# A minibinder against a mayfly lipid-recognition protein

The target was an MD-2-related lipid-recognition domain-containing protein from the mayfly Cloeon dipterum. Its binding site combined a hydrophobic stretch of strands and turns with a neighboring, more polar loop.

Target sequence: MKYFLLLLAVAASVHATEVRPCQQGVKFAEDDVKITNCAVPPCRLRQKSKVGVEIKLKPAENIKSLTTNVFAVVFGVPLPFVGVDGTDACGNIYNADGTTKVGCPLRAGEEYVYKNAFDVLNSYPRIKVDVSWSLSDGSIFNEKVYHCFKIQSRITS

Starting minibinder, 87 residues: MLTAKEIIKEMKELAKEKGLTKFLKQAEIIEKNINEDEDVEELARLFLVILRQVGFFDGNKEEQKKYAEEIKEKFGIDLDIDELFSN

Structure prediction before any mutation:
């Protein structure tokens, strides 16, 4: 008689949010993203609240400039998150333990923490959205993307 | 009673009247992808968000505020209109 050991792999995602890679093969580190009050999607985005995002970064190259890009595609239309999309991200860069703002440039091989937040406006429709969050150099020509993730969310009252 | 189809029609008419070319393209994309059973309040919220995105609310606040209040009334949206005019 064979006894099967039931392996309960309880994945305690208490430290990182379960996020997805972006479609374009952009660098992605699955364990590095934390979103306020969200371990497993869908993330609840309560209207009139502020949602925090932290990203652990270890760049493969020196980074001189950094821009935050945040949007959701709704019925085929990209909708940016007001107040955070297109903004400078150098002011959001902290040392590895997240205590001291250090800014740009970022040195290759060094660890950093990106910290930002966005407001969930009352005007936002209360629907399911797939949010895309990326950090890029903001270049008009041959934009380089350093980090990108997607997260299924639901905007609620 | 307004429907999802009627909301899209009104948005396209506004886009044509005001010469909002980018907004018209976005309304046409939404029209192709929308389901008939979408919640009309949420669709109206979506169109107000897109109007903000294309800069409709950056100009003459009195006219734009009046239009936003008409949309709020017509669709029964529980919305803080002033939010459309702030960053």
């Amino acid at each position: 008689m064979k006894y099967f050991l039931l392996l309960l792999a309880v994945a305690a995602s208490v430290h990182a949010t379960e996020v997805r890679p972006c479609q374009q093969g952009v660098k992605f580190a699955e364990d590095d993203v934390k979103i306020t009050n969200c371990a497993v999607p869908p993330c609840r985005l309560r209207q009139k609240s502020k949602v925090g995002v932290e990203i652990k970064l270890k760049p493969a190259e020196n980074i001189k400039s950094l821009t935050t890009n945040v949007f959701a595609v709704v019925f085929g239309v990209p909708l940016p998150f007001v107040g955070v999309d297109g903004t400078d991200a150098c002011g959001n860069i902290y040392n590895a333990d997240g205590t001291t703002k250090v800014g740009c440039p970022l040195r290759a091989g060094e660890e950093y923490v990106y910290k930002n937040a966005f407001d969930v406006l009352n005007s936002y429709p209360r629907i399911k959205v797939d949010v895309s969050w990326s950090l890029s150099d903001g270049s008009i020509f041959n934009e380089k993307v350093y980090h990108c993730f997607k997260i299924q969310s639901r905007i609620t009252s | 009673m307004l429907t999802a189809k009627e909301i899209i029609k009104e948005m396209k008419e506004l886009a044509k009247e005001k010469g909002l070319t980018k907004f018209l393209k976005q309304a046409e994309i939404i029209e192709k992808n929308i389901n008939e059973d979408e919640d009309v309040e949420e669709l109206a919220r979506l169109f107000l968000v897109i109007l903000r995105q294309v800069g409709f609310f950056d100009g003459n606040k009195e006219e734009q505020k009046k239009y936003a209040e008409e949309i709020k009334e017509k669709f029964g949206i529980d919305l803080d209109i002033d939010e459309l005019f702030s960053n």

All structures and binding outcomes here were computed, and none was checked by experiment. Each round mutated the working design, meaning the best binder so far. Mutated residues always belong to the binder.

## The target's Leu121 and Val82 edge

Round 1 changed Asn87 to Gln at the binder's C-terminus, which had only grazed target Val82. The variant was predicted to bind much like the starting design, which was retained. Gln87 reached target Leu121, but binder Glu83 lost that contact and others nearby slipped, suggesting an even trade.

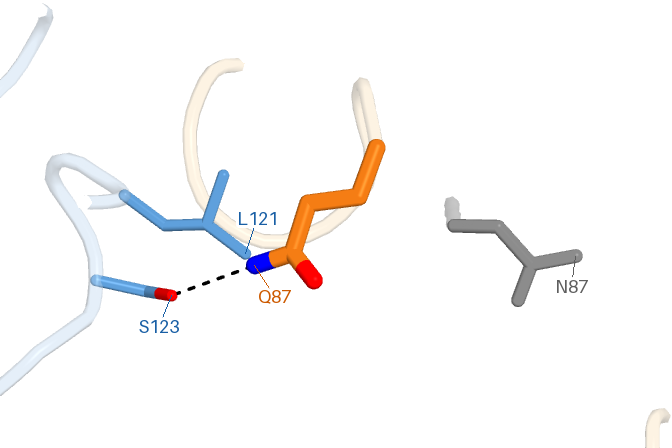
Asn87 to Gln near target Leu121 and Ser123, with the old binder laid onto the new pose, the old side chain gray, the new one orange and target residues blue. In every panel, a dashed line is a polar contact in that particular model; the text follows the consensus of the predictions, so the two can differ.

Round 2 changed Arg52 to Met in helix 3, where the arginine lay against target Val82. The predicted effect was neutral, and Arg52 stayed. Methionine found no lasting partner, so the Val82 contact probably contributed little at this stage.

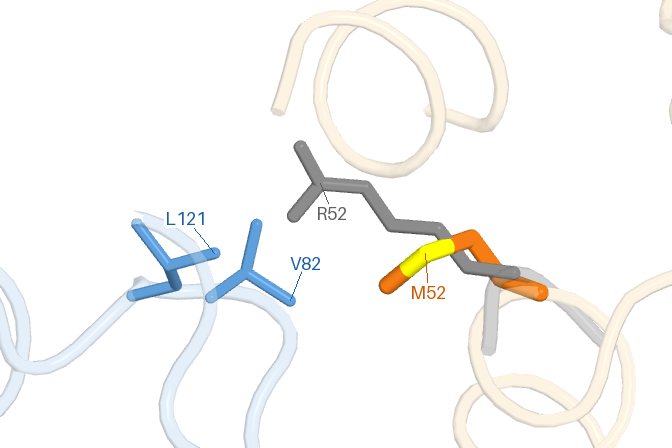
Arg52 to Met near target Val82 and Leu121.

Round 3 combined Ile50 to Trp, Gln53 to Tyr and Glu83 to Leu. On the target, Ile50 had brushed Val77 and Leu79, Gln53 had touched Pro80 and hydrogen-bonded to the Pro78 backbone, and Glu83 had hydrogen-bonded to Asn122 and Ser123. Given these mutations, the binder was expected to bind far worse, and they were dropped. No reliable complex emerged. Crowding by the larger rings and loss of hydrogen bonds were both plausible causes.

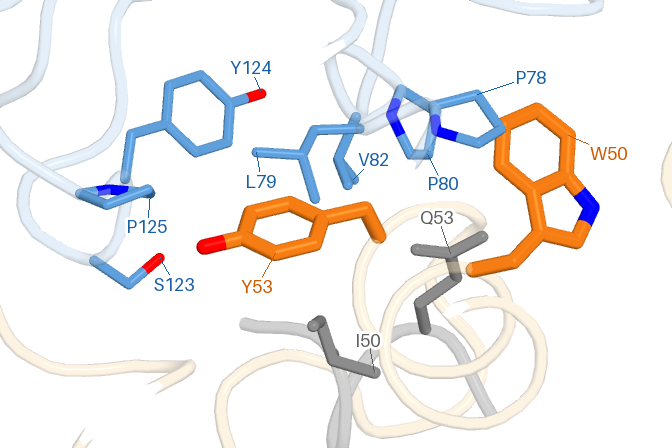
Gln53 to Tyr and Ile50 to Trp near target Pro78, Leu79, Pro80 and Tyr124.

## Target Phe75 and positions beyond the interface

Round 4 paired Glu38 to Leu with Arg45 to Ile. Glu38 had rested on target Phe75, while Arg45 had covered target Pro125 and hydrogen-bonded to the Asn122 backbone. Predicted binding was far looser, and the pair was rejected. The binder could not be placed with confidence; perhaps one or both positions needed a polar side chain.

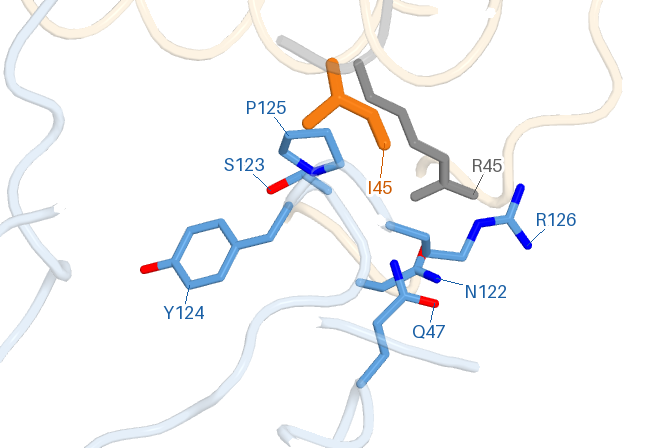
Arg45 to Ile, laid onto the earlier design's pose, near target Asn122, Pro125 and Arg126.

Round 5 changed Glu38 to Asp, shortening the acid beside target Phe75. The computed effect was neutral, so Glu38 remained. Asp38 still met the ring, and binder Leu43 joined it, suggesting that glutamate's full length was unnecessary.

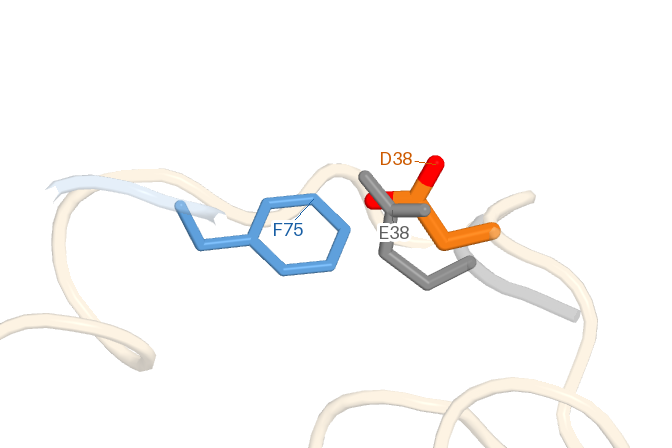
Glu38 to Asp beside target Phe75.

Round 6 introduced Ile8 to Val, Lys22 to Phe and Glu63 to Lys, all at helical positions without steady target contact. This binder was expected to bind far worse and was discarded. The new residues also stayed off the target. Binder Leu79 left target Asn122 and Ser123 while binder Leu84 and Phe85 met Ser123, but these shifts did not clearly explain the loss.

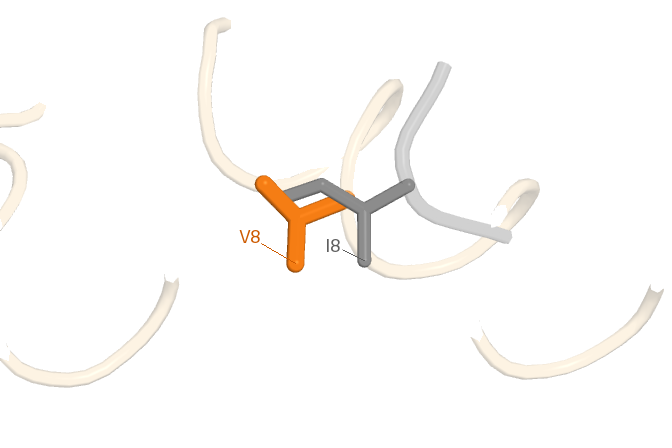
Ile8 to Val, with no target residue close enough to draw.

## The target's Val74 to Val77 turn

Round 7 combined Ile29 to Thr, Phe56 to Ile and Leu79 to Ser. Ile29 had lain on target Gly76 and Val77, binder Leu79 had touched target Asn122 and Ser123, and Phe56 had no regular partner. The variant was predicted to bind more tightly and became the working design. Thr29 kept the same contacts, Ser79 only skimmed target Ser123, and binder Leu84 settled against that serine. Threonine's isoleucine-like branching may have preserved the fit, but no single mutation could be credited.

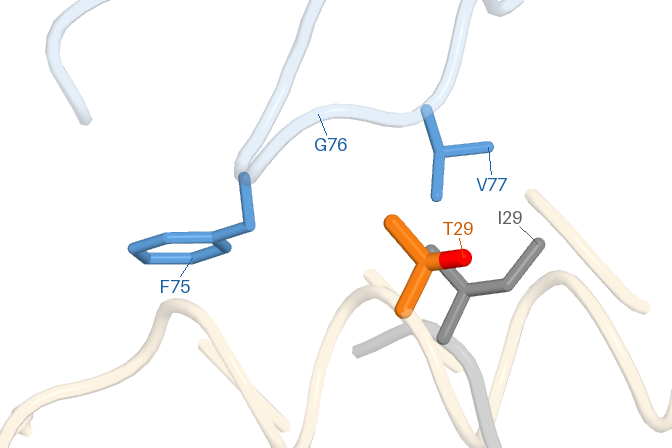
Ile29 to Thr beside target Phe75, Gly76 and Val77.

Round 8 brought Ile34 to Lys, Leu46 to Tyr and Asp80 to Lys. On the target, Ile34 had touched Phe75, Leu46 had bridged Val74, Phe75 and Pro125, and Asp80 had grazed Ser123. The predicted effect was severely detrimental, and none was kept. No dependable pose remained, possibly because a charge or a bulky phenol disrupted the hydrophobic packing around Phe75.

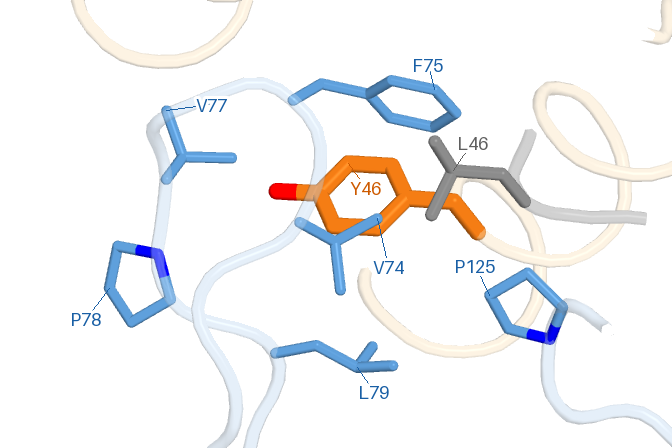
Leu46 to Tyr among target Val74, Phe75, Leu79 and Pro125.

## The acids facing target Arg126

Round 9 paired Glu42 to Asp with Ser79 to Thr. Glu42 had held target Arg126 by a salt bridge and a bond to its backbone, while Ser79 had skimmed target Ser123. With these mutations the binder was expected to bind no differently, and neither was adopted. Asp42 preserved both interactions and Thr79 remained peripheral, so either acid seemed adequate.

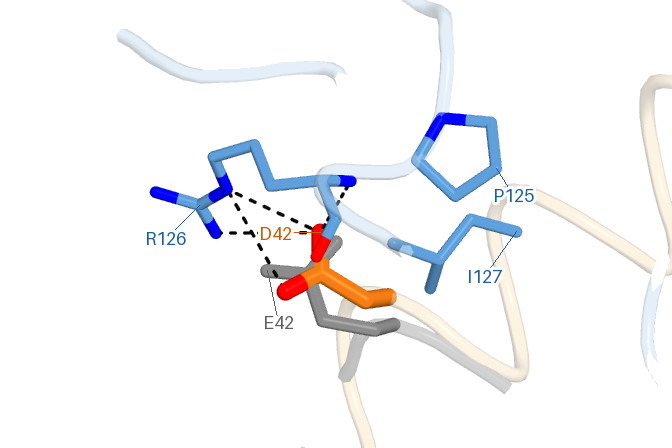
Glu42 to Asp near target Pro125, Arg126 and Ile127.

Round 10 changed Glu41 to Asn, at another salt bridge to target Arg126. Predicted binding matched the working design, which stood. Asn41 made no stable contact, suggesting that this bridge was dispensable with binder Glu42 present.

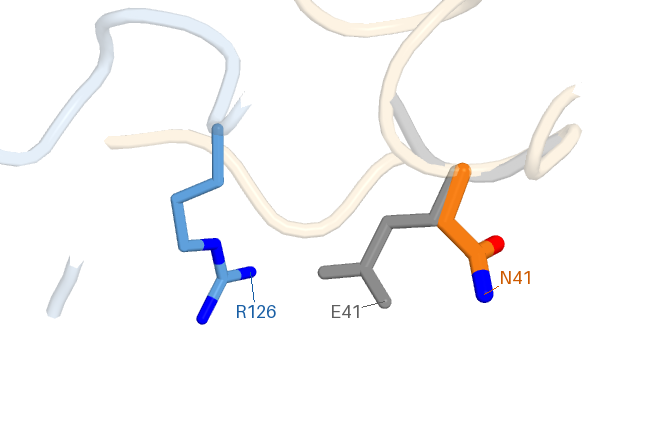
Glu41 to Asn near target Arg126.

## The target's Leu121 to Pro125 loop

Round 11 repeated Asn87 to Gln, the asparagine now having no steady target contact. The predicted effect was favorable, and Gln87 joined the working design. The longer amide reached target Leu121, as in round 1, but this time no other contacts were lost. Its value apparently depended on the background set by round 7.

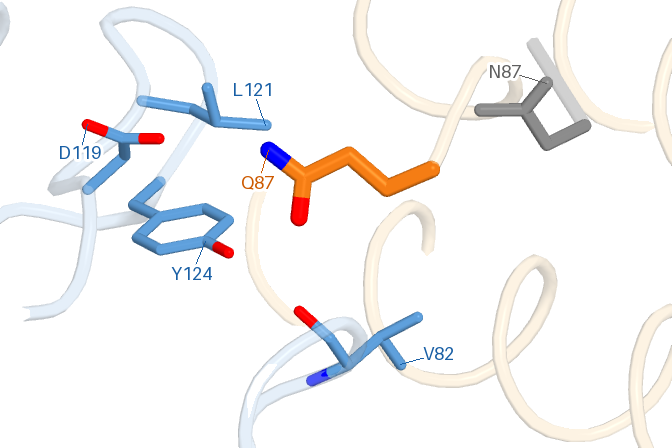
Asn87 to Gln near target Val82, Leu121 and Tyr124, with the old binder laid onto the new pose.

Round 12 combined Gln26 to Leu, Ile30 to Arg and Leu84 to Gln. On the target, Gln26 had touched Val77, Ile30 had covered Phe75 and Val77, and Leu84 had met Ser123 and Tyr124. So mutated, the binder was expected to bind far worse and was set aside. Its placement was uncertain, but polar replacements at positions 30 and 84 may have spoiled nonpolar packing.

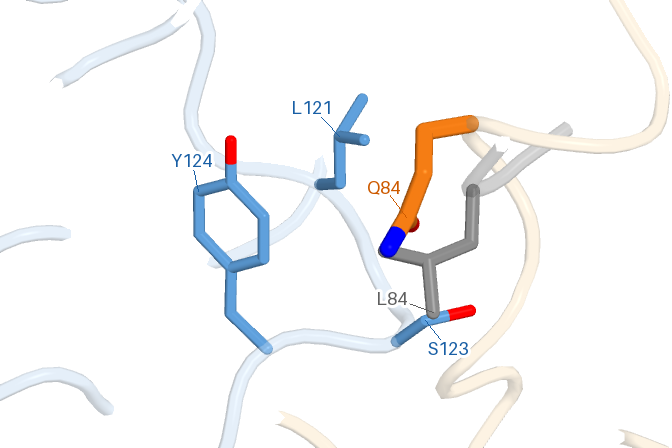
Leu84 to Gln, laid onto the earlier design's pose, near target Leu121, Ser123 and Tyr124.

Round 13 paired Leu43 to Asn with Glu83 to Arg. In this working design, Leu43 had only brushed target Phe75, and Glu83 had lightly touched target Leu121 and Ser123. Modelled binding was far looser, with no trustworthy pose, and both were dropped. Such faint contacts explained little, though asparagine might have destabilized helix 3, and arginine could not accept hydrogen bonds as a carboxylate does.

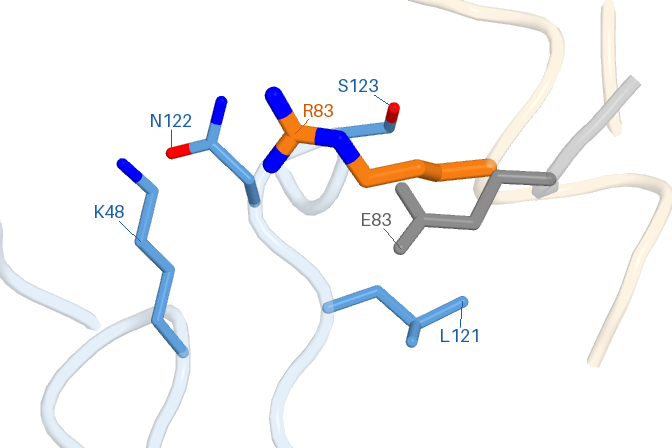
Glu83 to Arg, laid onto the earlier design's pose, near target Lys48, Leu121, Asn122 and Ser123.

Round 14 combined Ile8 to Val, away from the interface, with Arg45 to Lys. Arg45 had bonded to the target's Asn122 backbone and lain on Pro125, close to the like charge of Arg126. The computed effect was favorable, and both mutations were carried forward. Lys45 lost the hydrogen bond but stayed on Pro125, still near Arg126. Binder Glu83 regained a bond to the Asn122 backbone, while binder Glu42 and Gln53 reached target Pro125 and Leu79, respectively. The slimmer lysine may have let its neighbors settle, although Val8 could also have contributed.

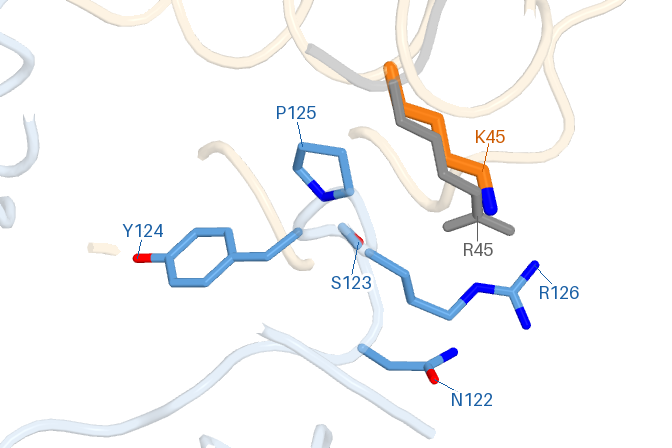
Arg45 to Lys near target Asn122, Pro125 and Arg126.

## The rim around target Phe75

Round 15 paired Phe23 to Leu with Ile34 to Val. Phe23 had no steady target partner, while Ile34 had rested on target Phe75. Given these mutations, the binder was expected to bind worse, and they were rejected. Val34 still touched Phe75 and Leu23 stayed off the target, but binder Arg52 lost its hold on target Val82 and Tyr124. Smaller side chains may have altered the binder's internal packing.

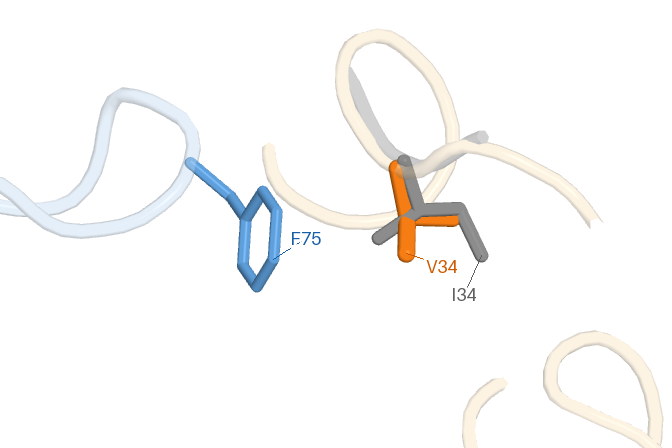
Ile34 to Val beside target Phe75.

Round 16 changed Asn35 to Ser at a loop position with no lasting target contact. The variant was predicted to bind just like the working design and was not adopted. Serine likewise stayed clear of the target, probably explaining the tolerance.

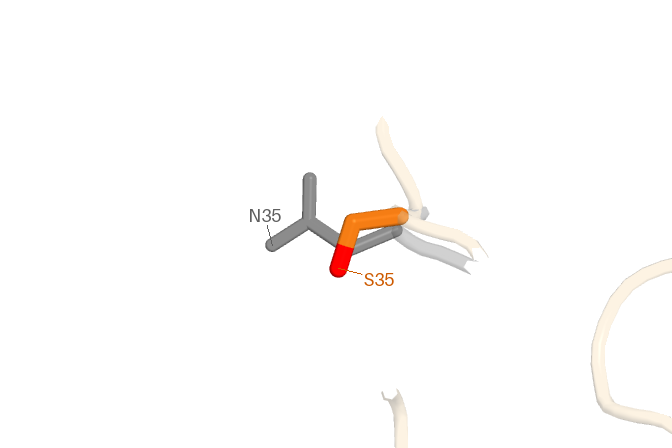
Asn35 to Ser, with no target residue close enough to draw.

Round 17 combined Ile30 to Phe, Asp80 to Arg and Glu83 to Leu. Ile30 had covered target Phe75 and Val77, the Asp80 backbone had bonded to target Ser123, and Glu83 had bonded to target Asn122 and Ser123. The predicted effect was strongly detrimental, so the working design stood. No convincing complex was found. Leucine could not reproduce glutamate's hydrogen bonds, but the added ring or the reversed charge might also have been responsible.

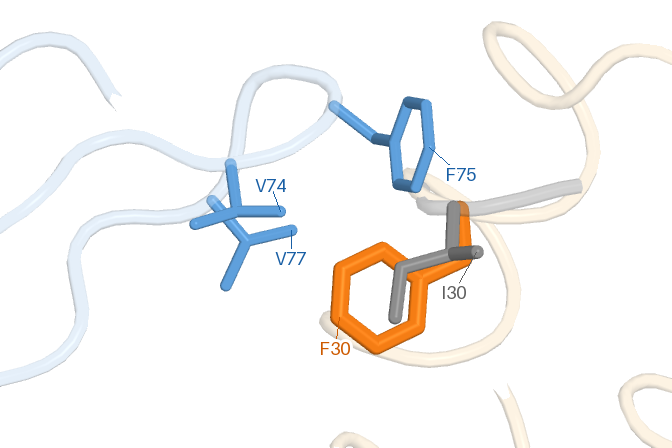
Ile30 to Phe near target Val74, Phe75 and Val77.

## The whole interface

The best design came from round 14 and was predicted to bind far better than the start, with a confidently modelled interface. It carried Ile8 to Val, Ile29 to Thr, Arg45 to Lys, Phe56 to Ile, Leu79 to Ser and Asn87 to Gln.

Final sequence: MLTAKEIVKEMKELAKEKGLTKFLKQAETIEKNINEDEDVEELAKLFLVILRQVGIFDGNKEEQKKYAEEIKEKFGIDSDIDELFSQ

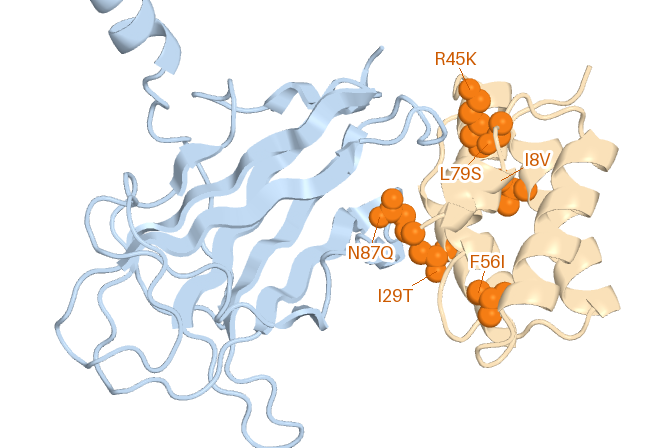
The final complex, with the target pale blue, the binder pale orange and side chains that differ from the start as orange spheres.

Around target Phe75 and Val77, the predictions favored medium-sized aliphatic side chains, supplied by binder Ile30, Ile34, Leu43 and Leu46, with binder Asn33 bonding to the Phe75 backbone. Along the polar loop, they favored an acid at binder position 42 for target Arg126, Lys45 over target Pro125, and Glu83 accepting hydrogen bonds from target Asn122 and Ser123. Binder Arg52 and Leu84 met target Tyr124. Gln87, which ended up on target Val82, helped only in the later background.

The predictions tolerated shorter acids at binder positions 38 and 42 and loss of the charge at 41. They disfavored every combination that put charged, polar or aromatic residues into the aliphatic cluster or replaced Glu83, although none of those mutations was tested alone. They also argued against treating positions outside the interface as free to change.